Engineer: The surface this nanobody covers on its target, a PqqD family protein from Pseudomonadota, spans several strands and a neighboring helix.

The target sequence is: MTDLLSRRLIPSADALLSPVGEETVILHLGNDTYYGLDPMGTRIWAMLGEGVALAAIRDRLAAQHGVAAATVEADLRRFLDDLLRHGLLVDG

The starting binder is: QLQLVESGGGLVQAGGSLRLSCTASGSTSLMGWFRQGPGKEREFVAVISVSSGSTYYVDSVKGRFTISRDNAKNTLYLQMNSLKSEDTAVYYCAAEGDGGIVFDYWGKGTRVTVSS

Structure prediction before any mutation:
Amino acid sequence: MTDLLSRRLIPSADALLSPVGEETVILHLGNDTYYGLDPMGTRIWAMLGEGVALAAIRDRLAAQHGVAAATVEADLRRFLDDLLRHGLLVDG
Amino acid sequence: QLQLVESGGGLVQAGGSLRLSCTASGSTSLMGWFRQGPGKEREFVAVISVSSGSTYYVDSVKGRFTISRDNAKNTLYLQMNSLKSEDTAVYYCAAEGDGGIVFDYWGKGTRVTVSS
């Protein structure tokens, strides 16, 4: 299987967003389920919607927070897997 | 482990008001209320950001319900005004798991019955 961070992943067209401060509430129109993104998840979601490559998201976040890219990558992979499992991300 | 306990449910006449409370044993970024009416699936009602106080409501309750939080008491509230019979439901307090995107923590619920 191809490495997760080399995939082209985009937000599902079924994800309807409502900002709640620095967080985000998402309604998945296909399953009528509500999800919540914390501030970091909200920023990652925005970059995904702009078409930023996953490895670039990792590197940008690592630079912004002054931490090693490997530290960010573990959290990013868990977050992306959650989004994929719930149909909020799809292959582009 | 986050524990959530609701209270304040009861019987109220249509047009009346009721305030629900939910005490939490810990903190999270988003807390909210859901409800399940007779023979219906559980539905979203409202959410509040713990850090900012920003709120979001389903359209059917906008202008009638107000979600709020007392950070000192670690308590979430739902003020319900202008109640309608369709608001009859078991109301659940909910919160996200740490670092998750799903509302994984739920109270046992408190029953609200709106008589016409």

How do they meet?

Analyst: Every structure and binding effect here is computed rather than measured. Binder Ile101 lies against target Tyr35 and Leu37 on a strand and Phe79, Asp82, Leu83 and His86 on the helix, while its backbone hydrogen-bonds to that of target Gly36. Binder Ser29, Leu30 and Ser49 gather around target Glu23.

Engineer: Does E96Y+G100L weaken or strengthen the binder's grip?

Analyst: Weakens it, by prediction. Binder Tyr96 keeps the glutamate's hydrogen bond to the target's Gly36 backbone and reaches Asp38, but binder Leu100 only grazes the surface. Binder Val102 also loses target His86, so the added bulk seems to buy little.

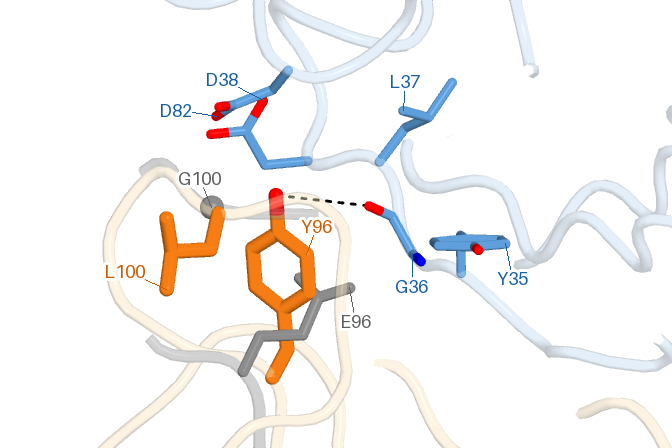
E96Y+G100L beside target Gly36, Asp38 and Asp82, with old side chains gray, new ones orange and target residues blue. These views use one predicted model apiece and draw its polar contacts as dashes; the description keeps to bonds found in a majority of the models.

Engineer: After S54T+V102I, does it bind more or less avidly?

Analyst: Less avidly, the predictions suggest. Binder Thr54 still meets target Val20 but lacks serine's hydrogen bond to the Gly21 backbone. Binder Ile102 keeps target Tyr35 and loses His86. Either loss could matter.

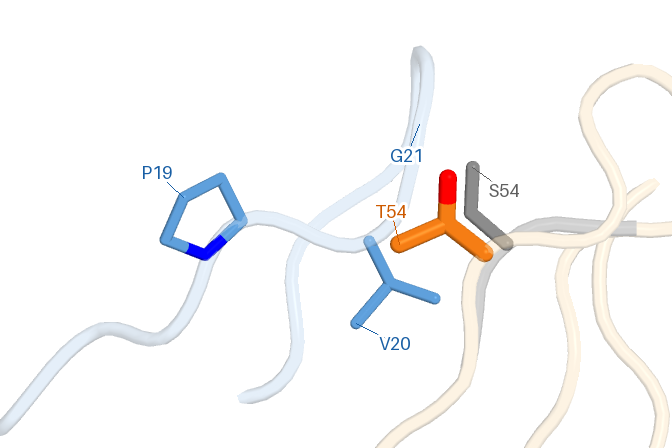
S54T beside target Pro19, Val20 and Gly21.

Engineer: Is the binder improved by S49G+Y56T+F103T?

Analyst: It appears not; predicted binding is far worse, with no reliable placement on the target. Glycine removes the hydroxyl that bonded to target Glu23. The threonines replace a tyrosine that bonded to target Ser18 and a phenylalanine that skimmed Tyr34 through Gly36.

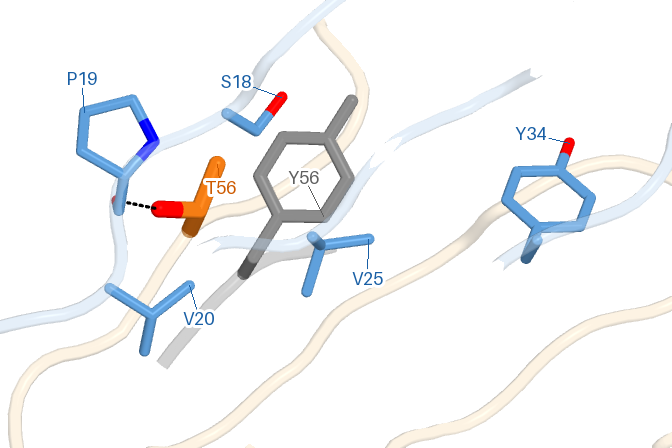
Y56T beside target Ser18, Val20 and Val25.

Engineer: What does S49T+I101L do to the grip?

Analyst: It is expected to weaken greatly, and the complex becomes uncertain. Both swaps look conservative, but threonine adds a methyl near target Glu23 and leucine moves a branch point near the target's helix. Shape may matter closely at either site.

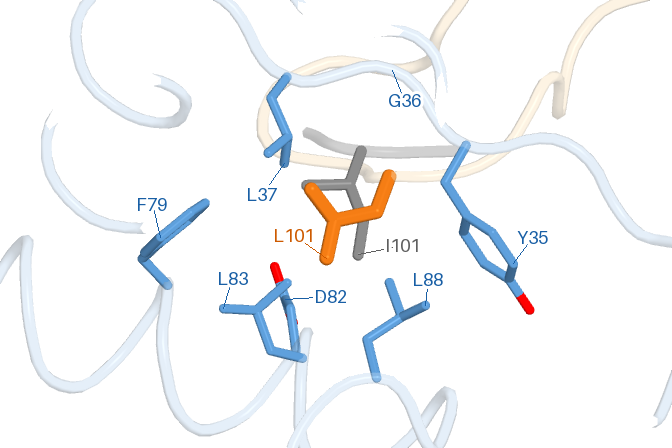
I101L beside target Tyr35, Leu37, Phe79 and Leu83.

Engineer: Is binding more or less avid with S52G+F103P?

Analyst: Much less, as modelled, with no dependable arrangement. Binder Ser52 and Phe103 only brushed the target, so their contacts don't explain it. Flexible glycine or restrictive proline might disturb the binder's loops.

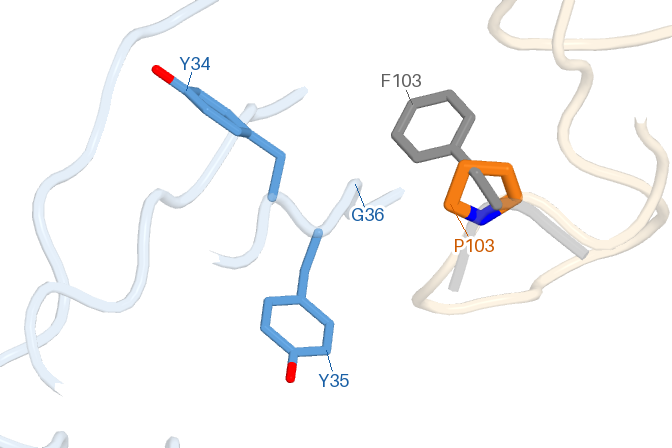
F103P, laid onto the earlier design's pose, beside target Tyr34, Tyr35 and Gly36.

Engineer: Does S29R+S52L+E96L improve the binder?

Analyst: No, computed binding worsens. Binder Arg29 turns simple contact with target Glu23 into a salt bridge and bonds to the Gly36 backbone, a bond that binder Leu96 gives up. Binder Leu52 hardly engages. Meanwhile binder Ile101 loses target Phe79 and Leu83, and binder Ser54 its bond to target Gly21. Those losses may outweigh the new charge pair.

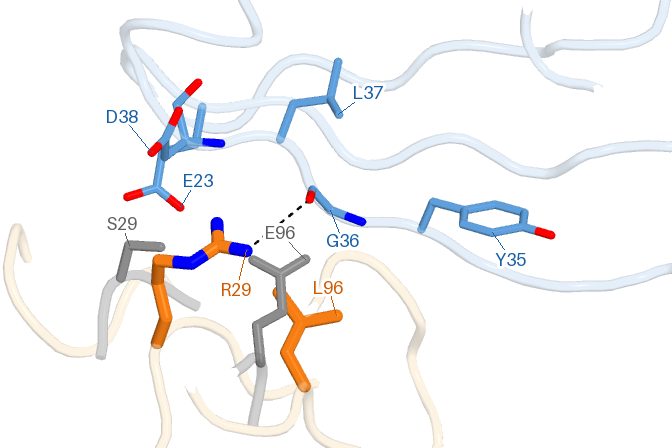
S29R+E96L beside target Glu23, Gly36 and Asp38.

Engineer: Does L30Y+I101M loosen or tighten the grip?

Analyst: It loosens it sharply in the prediction, leaving no trustworthy complex. Binder Leu30 rested on target Glu23 and Gly36, where tyrosine would bring a ring and a hydroxyl. Methionine replaces compact isoleucine with a flexible chain at the target's helix. Either could spoil the fit.

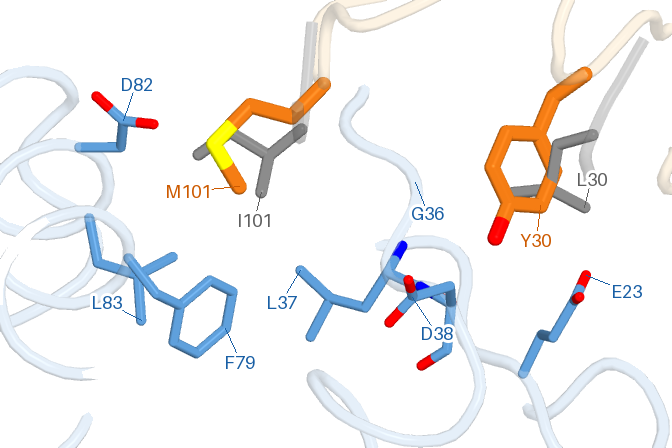
L30Y+I101M beside target Glu23, Gly36, Phe79 and Leu83.

Engineer: After S29Q+V102I, is binding more or less avid?

Analyst: Far less, by prediction, and the binder's position is unresolved. Both side chains grow, one beside target Glu23 and the other beside Tyr35 and His86. Crowding is possible, but the old contacts don't explain so large a drop.

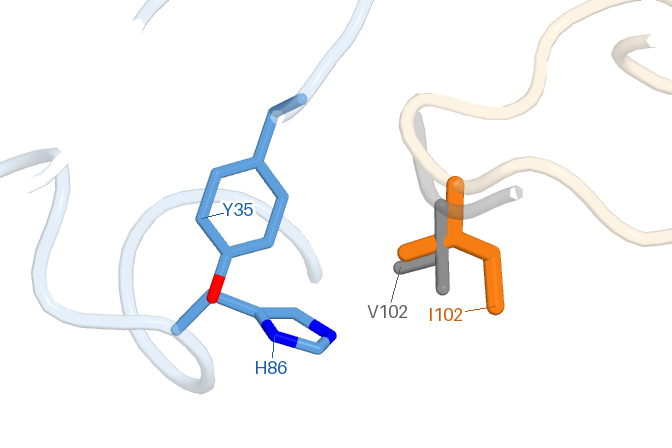
V102I beside target Tyr35 and His86.

Engineer: Is the binder improved by L30F+E96L?

Analyst: It appears so; predicted binding improves, and this variant becomes the current lead. Binder Phe30 keeps leucine's contacts with target Glu23 and Gly36 and adds Val20, Thr24 and Val25. Binder Leu96 stays against target Gly36 without the hydrogen bond. Binder Phe103 gains target Tyr35, while binder Ile101 loses target Leu37. A broad nonpolar ring plausibly covers these strands better, though the swaps aren't tested apart.

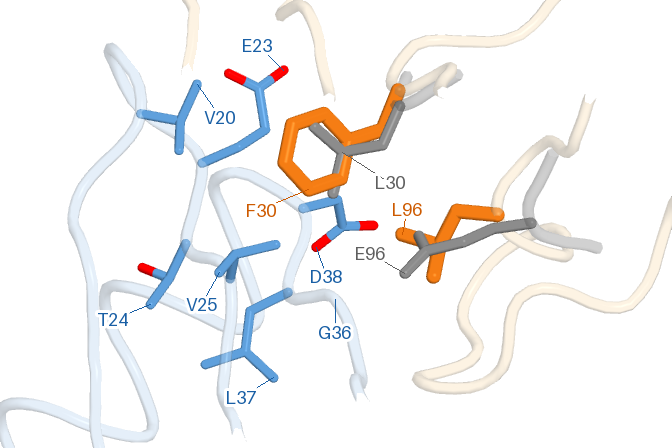
L30F+E96L beside target Val20, Glu23, Thr24, Val25 and Gly36.

Engineer: On that lead, does T28A+L96I+I101V weaken or strengthen the grip?

Analyst: Weakens it greatly, as computed. Binder Val101 keeps the backbone bond and touches target Leu37, Phe79 and Leu83, but drops Tyr35, Asp82 and His86. It may be too short to fill the site. Binder Ile96 now only skims target Gly36, and binder position 28 makes no lasting contact either way.

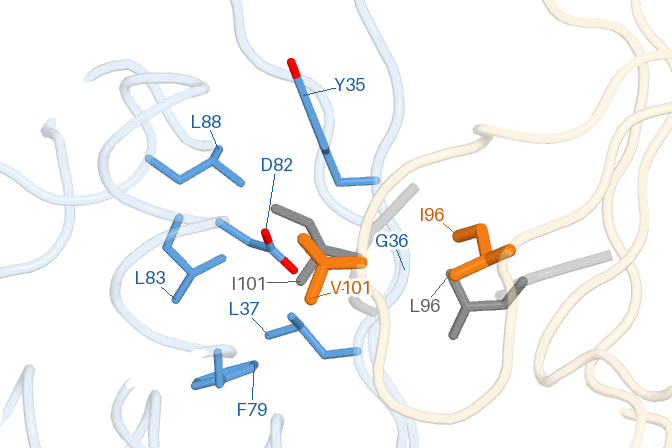
L96I+I101V beside target Tyr35, Gly36, Phe79 and Leu83.

Engineer: With S49A+S54G+L96I, does it bind more or less avidly?

Analyst: More avidly, the predictions suggest, so these swaps join the current lead. Binder Ala49 touches target Glu23 without serine's hydrogen bond, and binder Ser52 now bonds to that glutamate, perhaps compensating. Binder Gly54 eases off target Val20, and binder Ile96 stays on target Gly36. Binder Phe30 trades target Val20 and Thr24 for Leu37. No single swap can take the credit.

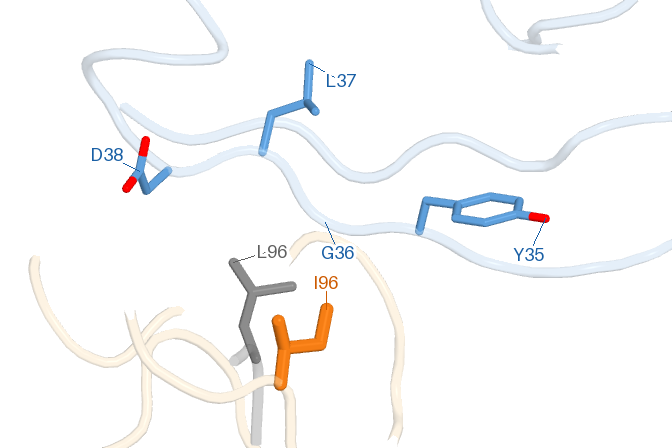
L96I beside target Tyr35, Gly36, Leu37 and Asp38.

Engineer: Is A49K+S52G an improvement?

Analyst: It appears not; modelled binding is far worse, with no settled placement. Lysine could in principle pair with target Glu23, but it may not fit where alanine sat. Glycine also removes the hydroxyl of binder Ser52, that glutamate's hydrogen-bonding partner.

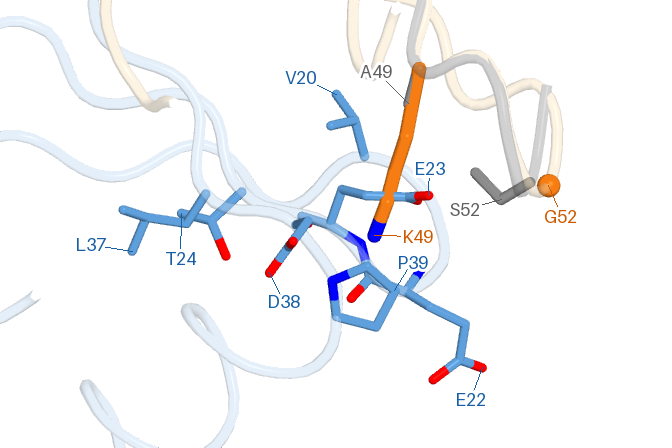
A49K+S52G, laid onto the earlier design's pose, beside target Val20, Glu22 and Glu23.

Engineer: How does the grip respond to S52E+I101P?

Analyst: It is predicted to weaken severely, and no credible complex emerges. Glutamate puts a negative charge where serine bonded to the negative target Glu23. Proline lacks a backbone amide hydrogen and isoleucine's reach, which could disrupt both the pairing with target Gly36 and the helix contacts.

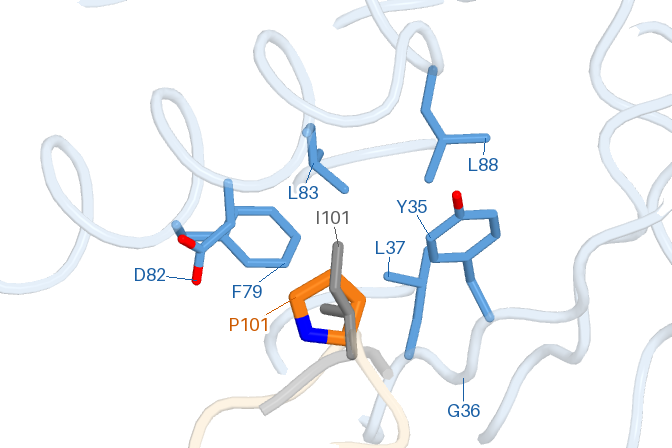
I101P beside target Gly36, Phe79, Asp82 and Leu83.

Engineer: After V47I+A49R, is binding more or less avid?

Analyst: Much less, as computed, with the binding geometry uncertain. Binder Val47 only brushed target Val25, and binder Ala49 sat against target Glu23. As with lysine, arginine's bulk may outweigh its complementary charge, though isoleucine adds bulk too.

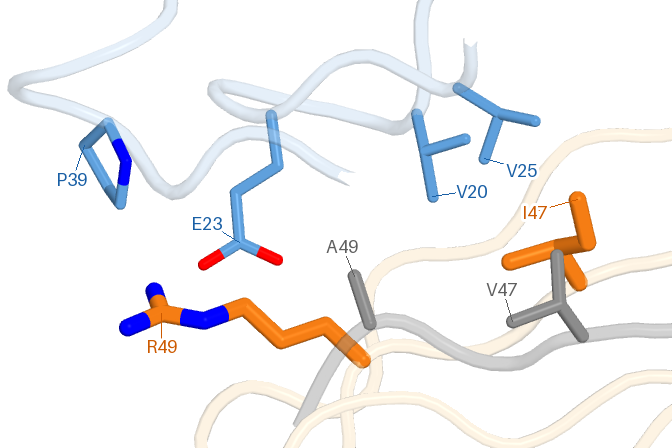
V47I+A49R beside target Val20, Glu23 and Val25.

Engineer: Does F30Y+A49K+G100S make a better binder?

Analyst: No, expected binding is far worse, and the binder can't be placed reliably. Tyrosine adds a hydroxyl to the ring lying on target Glu23, Gly36 and Leu37, and burying it could be costly. Lysine again replaces a small residue, and serine may constrain the binder loop near target Gly36.

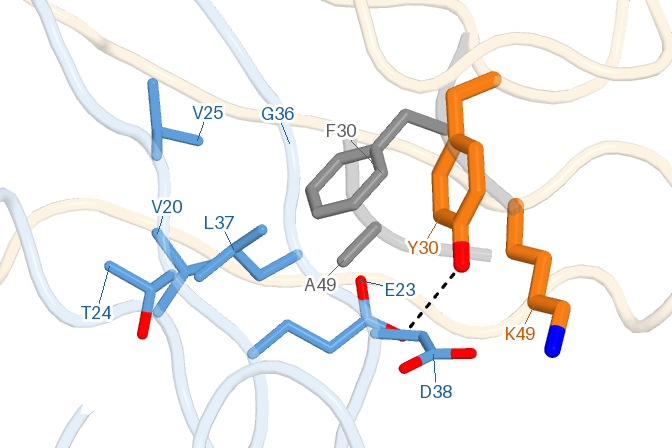
F30Y+A49K beside target Glu23, Gly36 and Leu37.

Engineer: Does I96Y+I101H+F103I weaken or strengthen the grip?

Analyst: Weakens it greatly, by prediction, with no clear bound arrangement. Histidine brings a polar ring to target Phe79 and Leu83, probably a poor substitute for isoleucine. Tyrosine may crowd target Gly36, while binder Phe103 had only a glancing contact with target Tyr34 to lose.

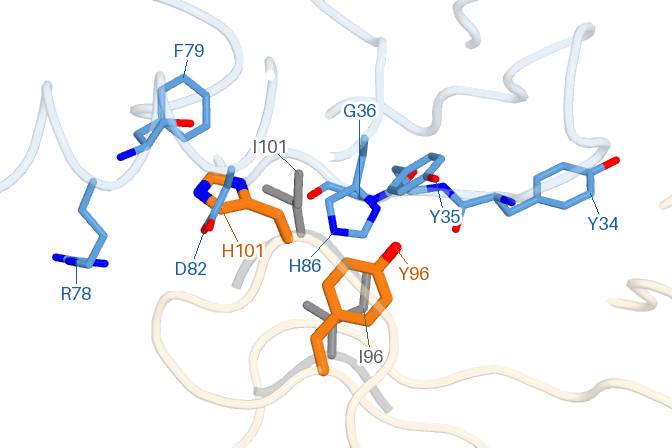
I96Y+I101H, laid onto the earlier design's pose, beside target Tyr35, Gly36, Phe79 and Asp82.

Engineer: With F30N+T55V, does it bind more or less avidly?

Analyst: Far less avidly, as modelled, and its placement is doubtful. Small, polar asparagine probably can't replace the ring over target Glu23, Gly36 and Leu37. Binder Thr55 only grazed target Val20, although its swap may contribute.

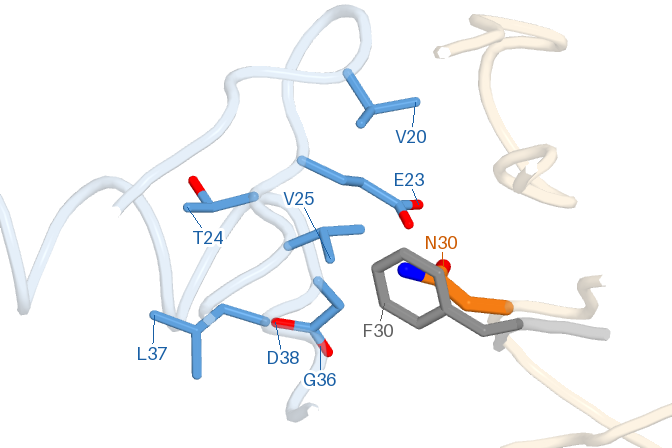
F30N beside target Glu23, Gly36 and Leu37.

Engineer: Which design comes out best overall?

Analyst: The one carrying L30F+S49A+S54G+E96I relative to the start. It is predicted to bind far better than the starting binder, with a confidently modelled interface.

Its sequence is: QLQLVESGGGLVQAGGSLRLSCTASGSTSFMGWFRQGPGKEREFVAVIAVSSGGTYYVDSVKGRFTISRDNAKNTLYLQMNSLKSEDTAVYYCAAIGDGGIVFDYWGKGTRVTVSS

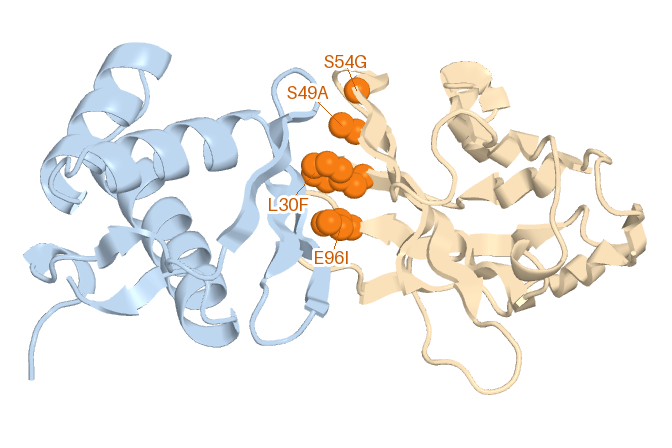
The whole final complex, with the target pale blue, the binder pale orange and the side chains that differ from the start as orange spheres.

Engineer: What does this target want from a binder?

Analyst: The predictions favor isoleucine at binder position 101, bridging target Tyr35 and the helix at Phe79, Asp82 and Leu83, with its backbone bonded to Gly36. Over the target's strands they favor nonpolar cover from binder Phe30 and Ile96. Around target Glu23 they prefer small, neutral partners: binder Ala49 for contact and Ser52 for hydrogen bonds. Binder Phe44 supports these on target Tyr34, binder Tyr56 on target Ser18, Val20 and Val25, and binder Val102 on target Tyr35 and His86.

On the binder, they disfavor replacing Ile101, long positive side chains at 49, tyrosine or asparagine at 30, tyrosine at 96, isoleucine at 102 and losing Ser52. Every variant combines swaps, so each preference for a single position remains an inference.